# Tuning a nanobody against V-type ATP synthase subunit F

The target is subunit F of a bacterial V-type ATP synthase, a small component of the enzyme's central stalk.

Target sequence: MKLAIIGERDFIWGFKGVGFSIFPVSDSSQVARALDAIGKGDYSLVYITETFAKAFLEKIDEVSKMAKVDITIIPGIQEKKLGLEKLRKIAIRAVGADIFSESQGVG

Starting nanobody: DVQLVESGGGLVQPGGSLRLSCAASGDILLLVKAGWYRQAPGKQRELVATIDLFGLTTYADSVKGRFTISRDNAKNTVYLQMNSLRPEDTAVYYCNAAVLRGGHDAEPYWGQGTLVTVSS

Predicted starting complex, target first:
């Protein structure tokens, strides 16, 4: 199963370390490009944060049907309970660094 | 490797409750999506409930309002709380999960099942 997540950089960046393709976005043009990439990819499950999904509901539905991919809308930038903390731990172990910190560099 | 083990099945009277557990063990980074399926004798296996890593849930119409799926990420465990049980809930209940193990795409795993019998 190939996985992706679209959303706020600070929320989604840690998922890179556990095998998600990440699509950091901060404006509508970036969201549109991310959804186009999902439509052309071979993804099974894609998450998109609610903040960016609201303006793209029709395109999400179109891409989901055309590419036969499950696109799920999730709560935005807010830290989710223990689940986010566990994901942070896993990402640190996978890449050997705290990739949820603001000091995360290129590569 | 990865193993899913169900527990909590048994014999219960109609109207009673049971709580099923699915404990995942092994080299696990994350349970991405997990679910409960059931198979009654002579019937096809059917989906009962799902939960993903963000806590988003789905339920079969036949169990809505009676069953609740939940997860404990710290324990890599998924639960099915079954309330107001009926004889038609009698089945072997299977846990299924898509599991991330470092450096790999997510892979599906199945438990061996736990029997639930609802009878007076």
């Amino acid at each position: 199963m190939k996985l992706a997540i679209i959303g706020e950089r600070d929320f989604i960046w840690g998922f890179k370390g556990v095998g998600f393709s990440i699509f950091p976005v901060s404006d509508s043009s970036q969201v549109a490009r991310a959804l186009d990439a999902i439509g052309k990819g071979d993804y099974s499950l894609v998450y998109i944060t609610e903040t960016f999904a609201k303006a793209f509901l029709e395109k999400i539905d179109e891409v989901s049907k055309m590419a036969k991919v499950d696109i799920t809308i999730i709560p935005g930038i807010q830290e989710k309970k223990l689940g986010l903390e566990k994901l942070r731990k896993i990402a640190i172990r996978a890449v050997g660094a705290d990739i949820f910190s603001e000091s995360q560099g290129v590569g | 490797d990865v193993q899913l083990v169900e527990s909590g099945g048994g014999l219960v009277q109609p109207g009673g409750s049971l709580r099923l557990s699915c404990a995942a063990s092994g080299d696990i980074l994350l349970l991405v999506k997990a679910g409960w399926y059931r198979q009654a004798p002579g019937k096809q296996r059917e989906l009962v409930a799902t939960i993903d890593l963000f806590g988003l849930t789905t339920y079969a119409d036949s169990v809505k309002g009676r069953f609740t799926i939940s997860r404990d990420n710290a324990k890599n465990t998924v639960y099915l709380q079954m309330n107001s049980l009926r004889p038609e809930d009698t089945a072997v209940y299977y846990c299924n999960a898509a599991v991330l193990r470092g450096g790999h795409d997510a892979e599906p795993y199945w438990g061996q099942g736990t029997l639930v019998t609802v009878s007076s």

The target site is largely hydrophobic. Strands contribute L3, L45, Y47 and I74, helices supply F11, F15, V18, L84 and L87, and loops add M1, G19 and F20. Acidic D70 and D98 are also nearby.

All structures and outcomes here were computed, and none was tested experimentally. Each mutant was built on the best design so far, called the reference, and compared with it. Nanobody residues are numbered sequentially, not by an antibody scheme.

## 1. K33→R + F54→R

K33→R in CDR1 plus F54→R in CDR2 was predicted to be deleterious, and the mutant could not be placed reliably. K33 had formed a salt bridge with target D70, while F54 lay against the target's F11, F15, Y47 and I74. A charge plausibly suits that hydrophobic cluster poorly, though the changes were not separated.

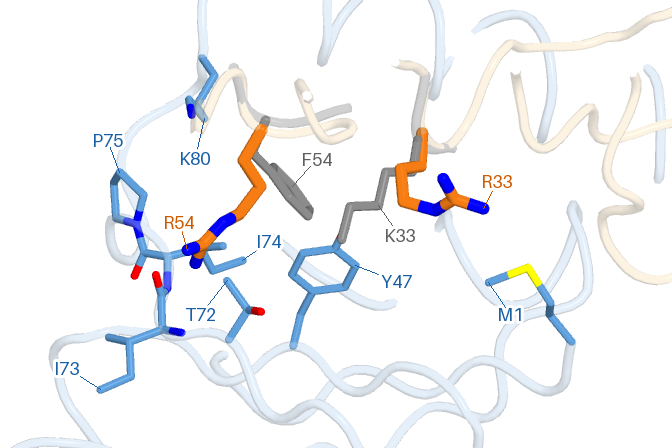
K33→R + F54→R overlaid on the reference pose near target Y47 and I74, with old side chains gray, new ones orange and target residues blue. Dashes in these pictures mark polar contacts in a single prediction; a bond that most other predictions lack is treated as absent in the text.

## 2. V32→G + D105→Y

With V32→G in CDR1 and D105→Y in CDR3, the modelled interaction got weaker. V32 had touched target L3, and D105 target M1. Glycine removes a side chain and tyrosine adds bulk, but no dependable pose emerged to show which mattered.

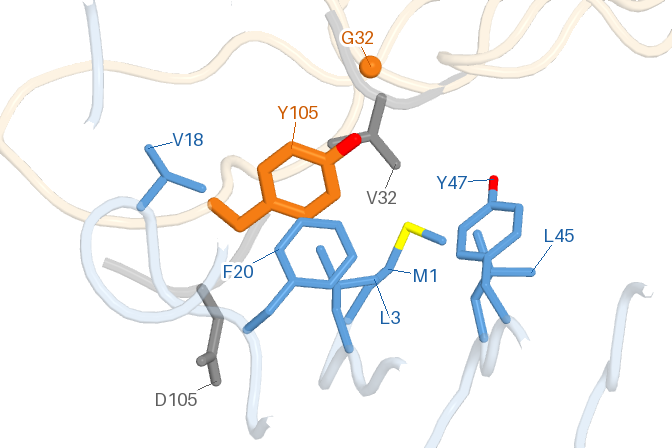
V32→G + D105→Y overlaid on the reference pose near target M1 and L3.

## 3. V32→I + L100→S

V32→I plus L100→S in CDR3 was predicted to be strongly beneficial, and this mutant became the reference. The longer I32 kept target L3 and also reached V18 and F20. S100 gave up leucine's contact with target L3 but stayed against V18 and hydrogen-bonded to its backbone.

The pose shifted too, bringing binder L53 onto target F20 and binder F54 onto target L84 and L87. The gain belonged to the pair, which apparently seated the nanobody better.

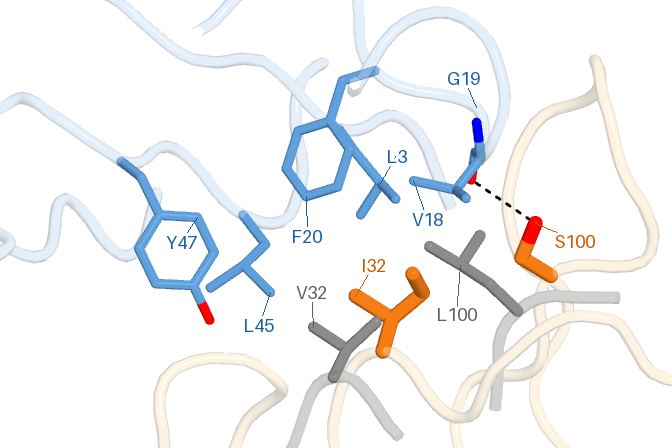
V32→I + L100→S with target L3, V18 and F20.

## 4. K33→R + A106→Y

Combining K33→R with A106→Y in CDR3 was predicted to be highly damaging. R33 preserved lysine's contacts with target L45 and D70. Y106 found hydrogen bonds to the target backbone at V18, G19 and F20, but lost alanine's backbone bond with target M1. Binder I32 and S100 also stopped packing against target V18, suggesting that the ring crowded its neighbours.

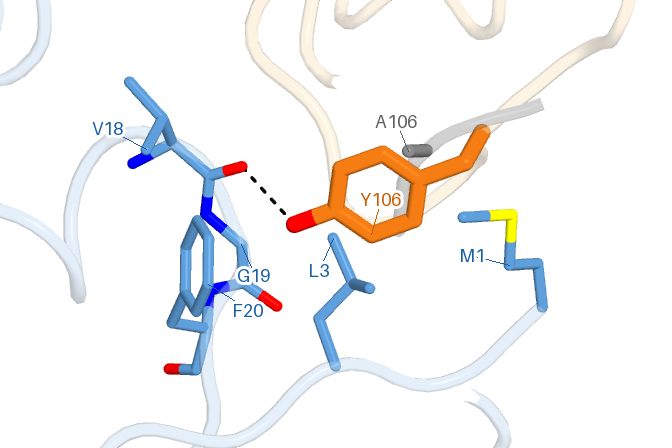
A106→Y with target M1, L3, V18, G19 and F20.

## 5. L29→F + S100→I

The modelled interaction became much weaker with L29→F in CDR1 plus S100→I, and the binding geometry was uncertain. L29 had rested on target V18 and A94, where a ring may not fit. Isoleucine also lacks the hydroxyl that bonded to target V18.

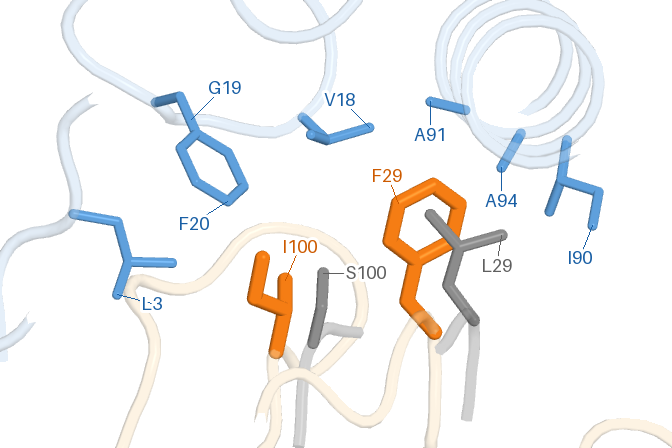
L29→F + S100→I with target V18, I90 and A94.

## 6. S100→D + D105→Y

S100→D plus D105→Y was predicted to be severely deleterious, leaving no trustworthy pose. Aspartate is polar, but normally cannot donate a hydrogen bond as serine probably did to target V18. Tyrosine may also have disturbed the contacts D105 made with target M1 and K2.

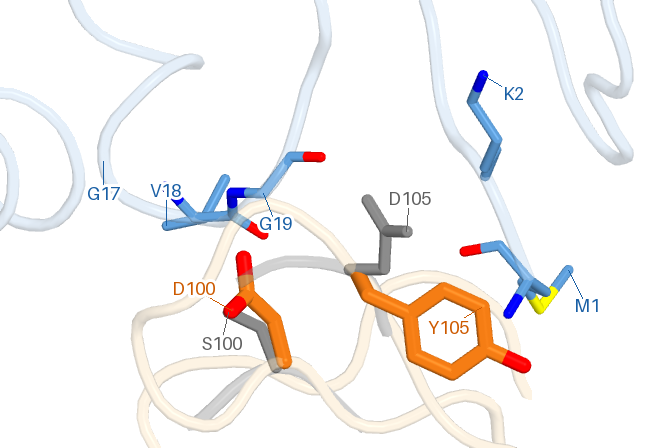
S100→D + D105→Y overlaid on the reference pose near target M1, K2 and V18.

## 7. L30→M

L30→M in CDR1 was predicted to be neutral and was not kept. Methionine retained leucine's contact with target L87 and added V18, while binder L53 lost target L87. One flexible hydrophobic side chain seemed to serve as well as another.

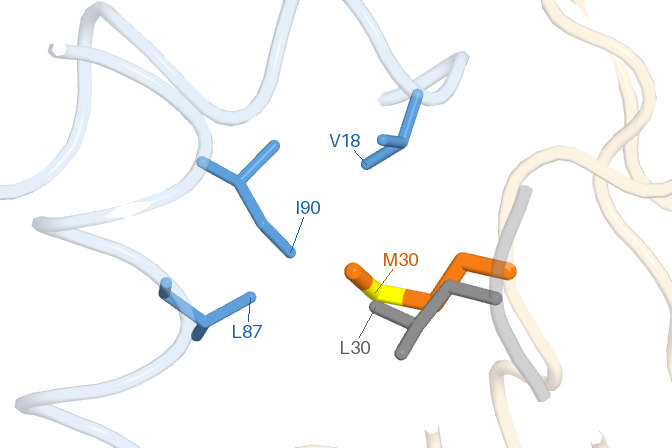
L30→M with target V18, L87 and I90.

## 8. L53→T + L56→F

Two CDR2 changes, L53→T and L56→F, made the modelled interaction far weaker, with no reliable placement. L53 had nestled among the target's F15, F20, Y47 and L87, a space that short, polar threonine would probably fill poorly. L56 had touched target P75, and the ring's separate effect there is unknown.

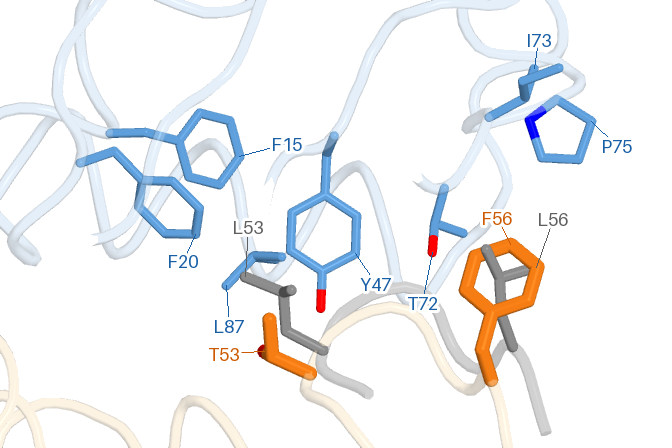
L53→T + L56→F with target F15, F20, Y47, P75 and L87.

## 9. S100→R + A106→I

S100→R together with A106→I was predicted to be very damaging. S100 had bonded to target V18, while A106 met target M1 and L3. Long, charged arginine seems a poor substitute for serine, but the pose was too uncertain to apportion the loss.

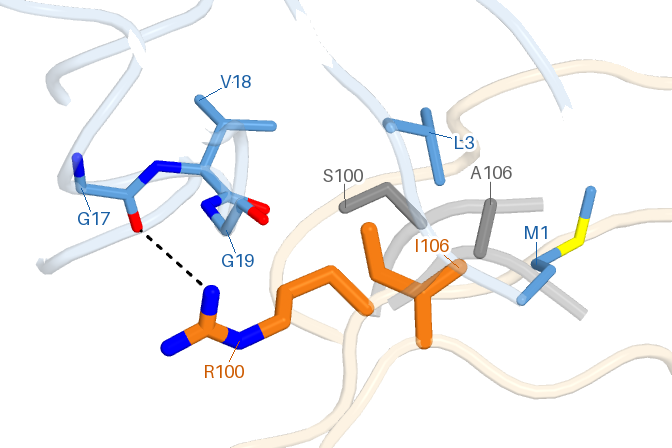
S100→R + A106→I with target M1, L3 and V18.

## 10. L30→Y + H104→S

For L30→Y plus H104→S in CDR3, the prediction was strongly deleterious. Y30 left target L87 and only grazed V18, and binder F54 lost target L87 as well. Position 104 hardly met the target before or after. Disrupted packing around target L87 is a plausible, though unisolated, cause.

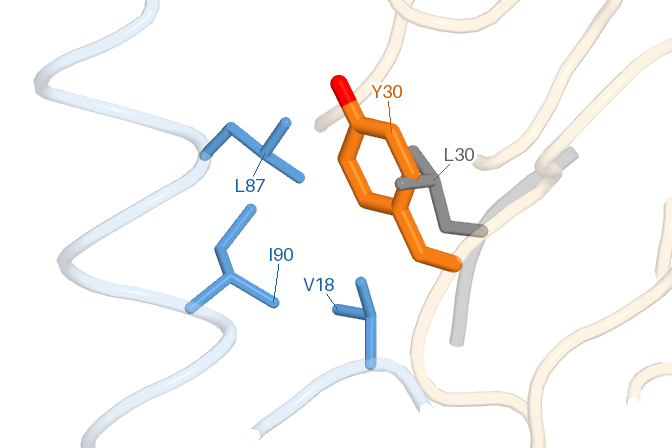
L30→Y with target V18, L87 and I90.

## 11. F54→E + L56→H

The modelled interaction weakened sharply with F54→E + L56→H, and no convincing pose remained. F54 had contacted the target's F15, Y47, I74, L84 and L87, where a carboxylate would probably be costly to bury. Histidine also made the residue facing target P75 more polar.

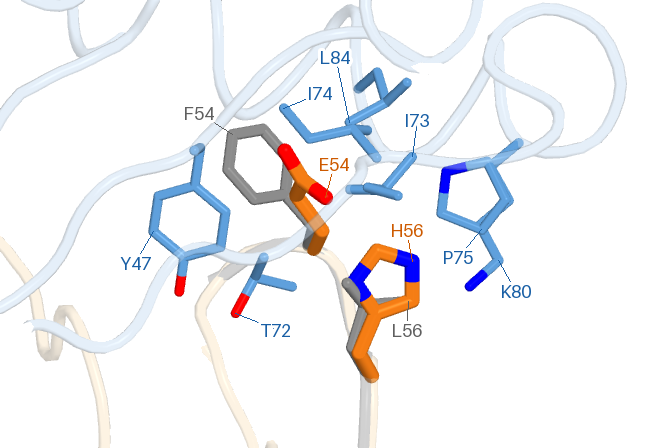
F54→E + L56→H overlaid on the reference pose near target Y47, I74, P75 and L84.

## 12. G55→L

G55→L in CDR2 was predicted to be tolerated, with no real gain, so the reference stood. Neither residue touched the target consistently. Elsewhere, binder L29 gained target V95 and binder P108 gained target M1, while binder L53 and F54 lost target L87 and L84, respectively. These shifts may have cancelled out.

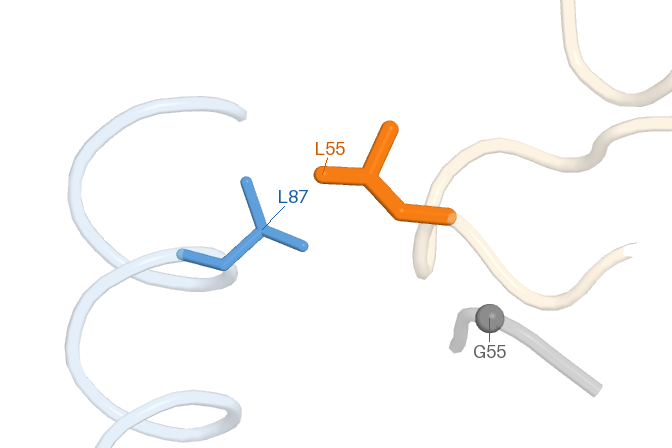
G55→L with target L87.

## 13. F54→Y + A106→S

F54→Y plus A106→S was predicted to be highly deleterious, and the nanobody's position became uncertain. Each change added a hydroxyl beside nonpolar target surface: the cluster around F15 and I74 for the first, L3 for the second. Either could have been left without a hydrogen-bond partner.

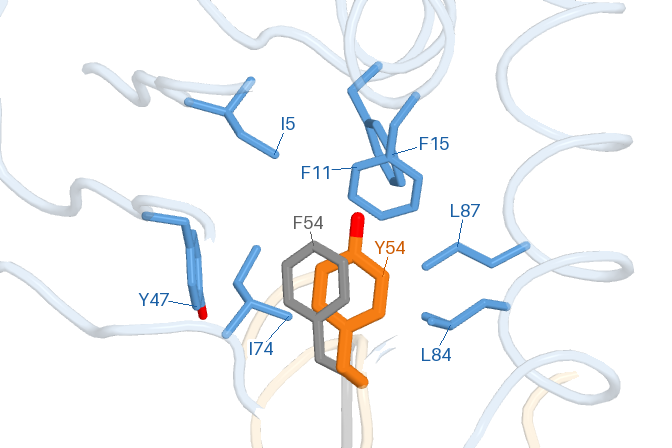
F54→Y overlaid on the reference pose near target F11, F15, Y47 and I74.

## 14. S100→L

Restoring the original residue with S100→L made the modelled interaction much weaker. Leucine still touched target V18 but lost the hydrogen bond. Binder L29 and I32 came away from target V18, and binder L53 from target F15.

This single change showed that serine mattered in the presence of I32. Its small size and hydroxyl probably let the surrounding residues settle closer.

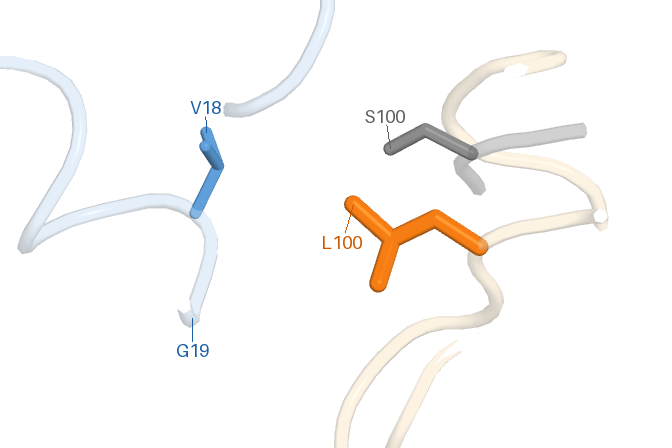
S100→L with target V18 and G19.

## 15. F54→M

On its own, F54→M was predicted to be severely damaging and yielded no dependable pose. Methionine is hydrophobic, so that property alone was not enough. Alongside the other changes here, this suggests that the cluster around target F15 and Y47 prefers a flat, wholly nonpolar ring.

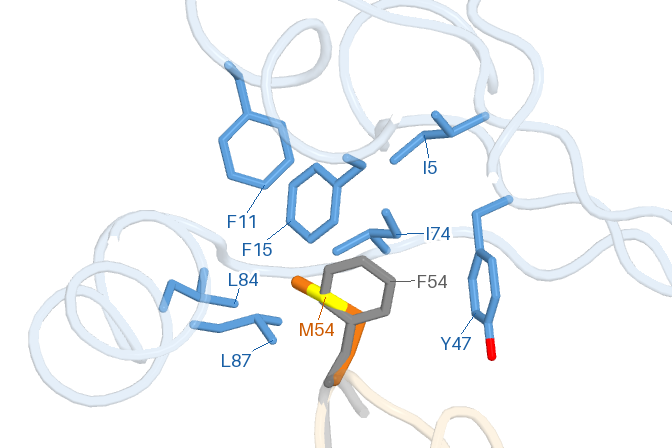
F54→M overlaid on the reference pose near target F11, F15, Y47 and I74.

## 16. G103→S

G103→S in CDR3 was predicted to be advantageous and was carried forward. Serine kept glycine's backbone bond with target G17 and added a hydrogen bond to target D98, a natural partner for a hydroxyl. Binder G102 gained a backbone bond with target G19, while binder D105 left target K2. The new polar links likely steadied the loop.

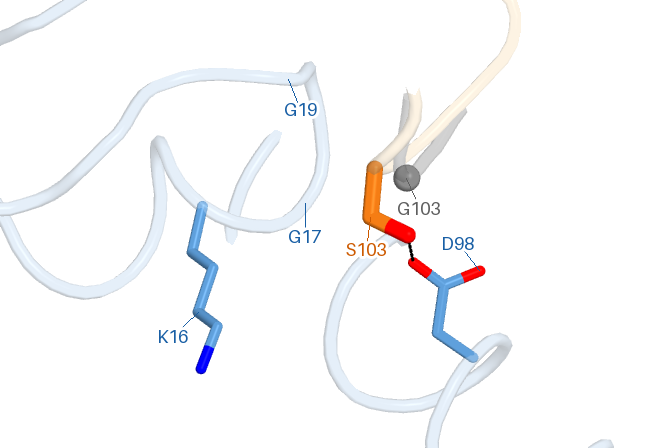
G103→S with target G17, G19 and D98.

## 17. L53→M + D105→F

With L53→M + D105→F, the modelled interaction got far weaker. M53 kept the target's F15, F20 and L87 but lost Y47, and F105 traded target M1 for K2. Binder L30 moved from target L87 to V18, binder L29 lost target I90, and binder G102 lost its bond with target G19. The disturbance was too widespread to assign to either change.

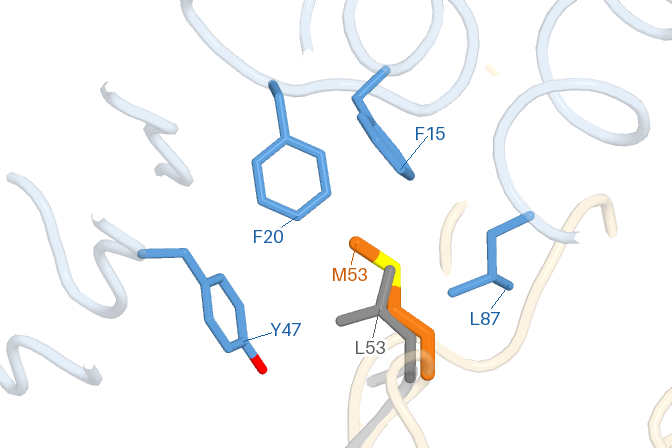
L53→M with target F15, F20, Y47 and L87.

## 18. A98→I + A106→V

The CDR3 pair A98→I + A106→V was predicted to be beneficial and became the reference. I98 stayed against target M1. V106 kept the backbone bond with target M1 and regained the L3 contact that alanine had by then lost.

Binder L30 picked up target V18 and binder S103 packed against target G17, while the G102 bond and the D105 contact with the target lapsed. Slightly larger aliphatic side chains probably filled the space better, though neither was tested alone.

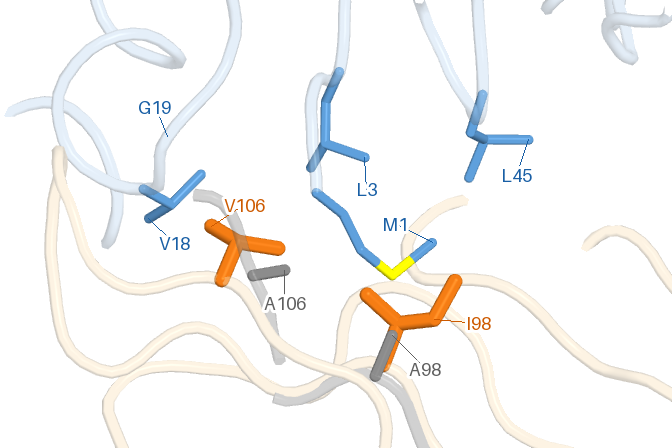
A98→I + A106→V with target M1, L3 and V18.

## What this target wants

The best design carried V32→I + A98→I + L100→S + G103→S + A106→V. Its interface was modelled confidently and predicted to be far better than the starting one.

Final nanobody: DVQLVESGGGLVQPGGSLRLSCAASGDILLLIKAGWYRQAPGKQRELVATIDLFGLTTYADSVKGRFTISRDNAKNTVYLQMNSLRPEDTAVYYCNAIVSRGSHDVEPYWGQGTLVTVSS

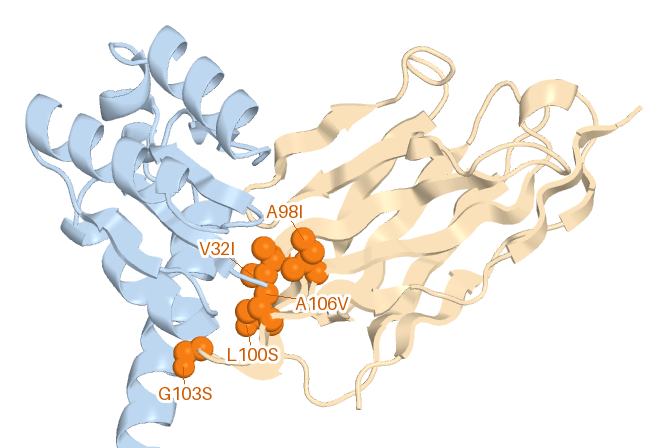
The final complex, with the target pale blue, the nanobody pale orange and the changed side chains as orange spheres.

The predictions favor a hydrophobic core built on CDR2: phenylalanine at binder position 54 against target F11, F15, Y47, I74 and L87, with leucine beside it at 53. Binder D52 hydrogen-bonded to target Y47 at both start and finish, though it was never varied. In CDR1, they favor aliphatic residues at 29, 30 and 32 around target V18, with methionine acceptable at 30.

In CDR3, they favor serines at 100 and 103, bonding to the target's V18 backbone and D98. Isoleucine at 98 and valine at 106 together suited target M1 and L3, with the backbone bond to M1 intact.

They argue against replacing binder F54, even conservatively, and against bulk or charge at 100. Aromatic rings at binder positions 29, 30, 56, 105 and 106 appeared only in poorer mutants, although always alongside a second change.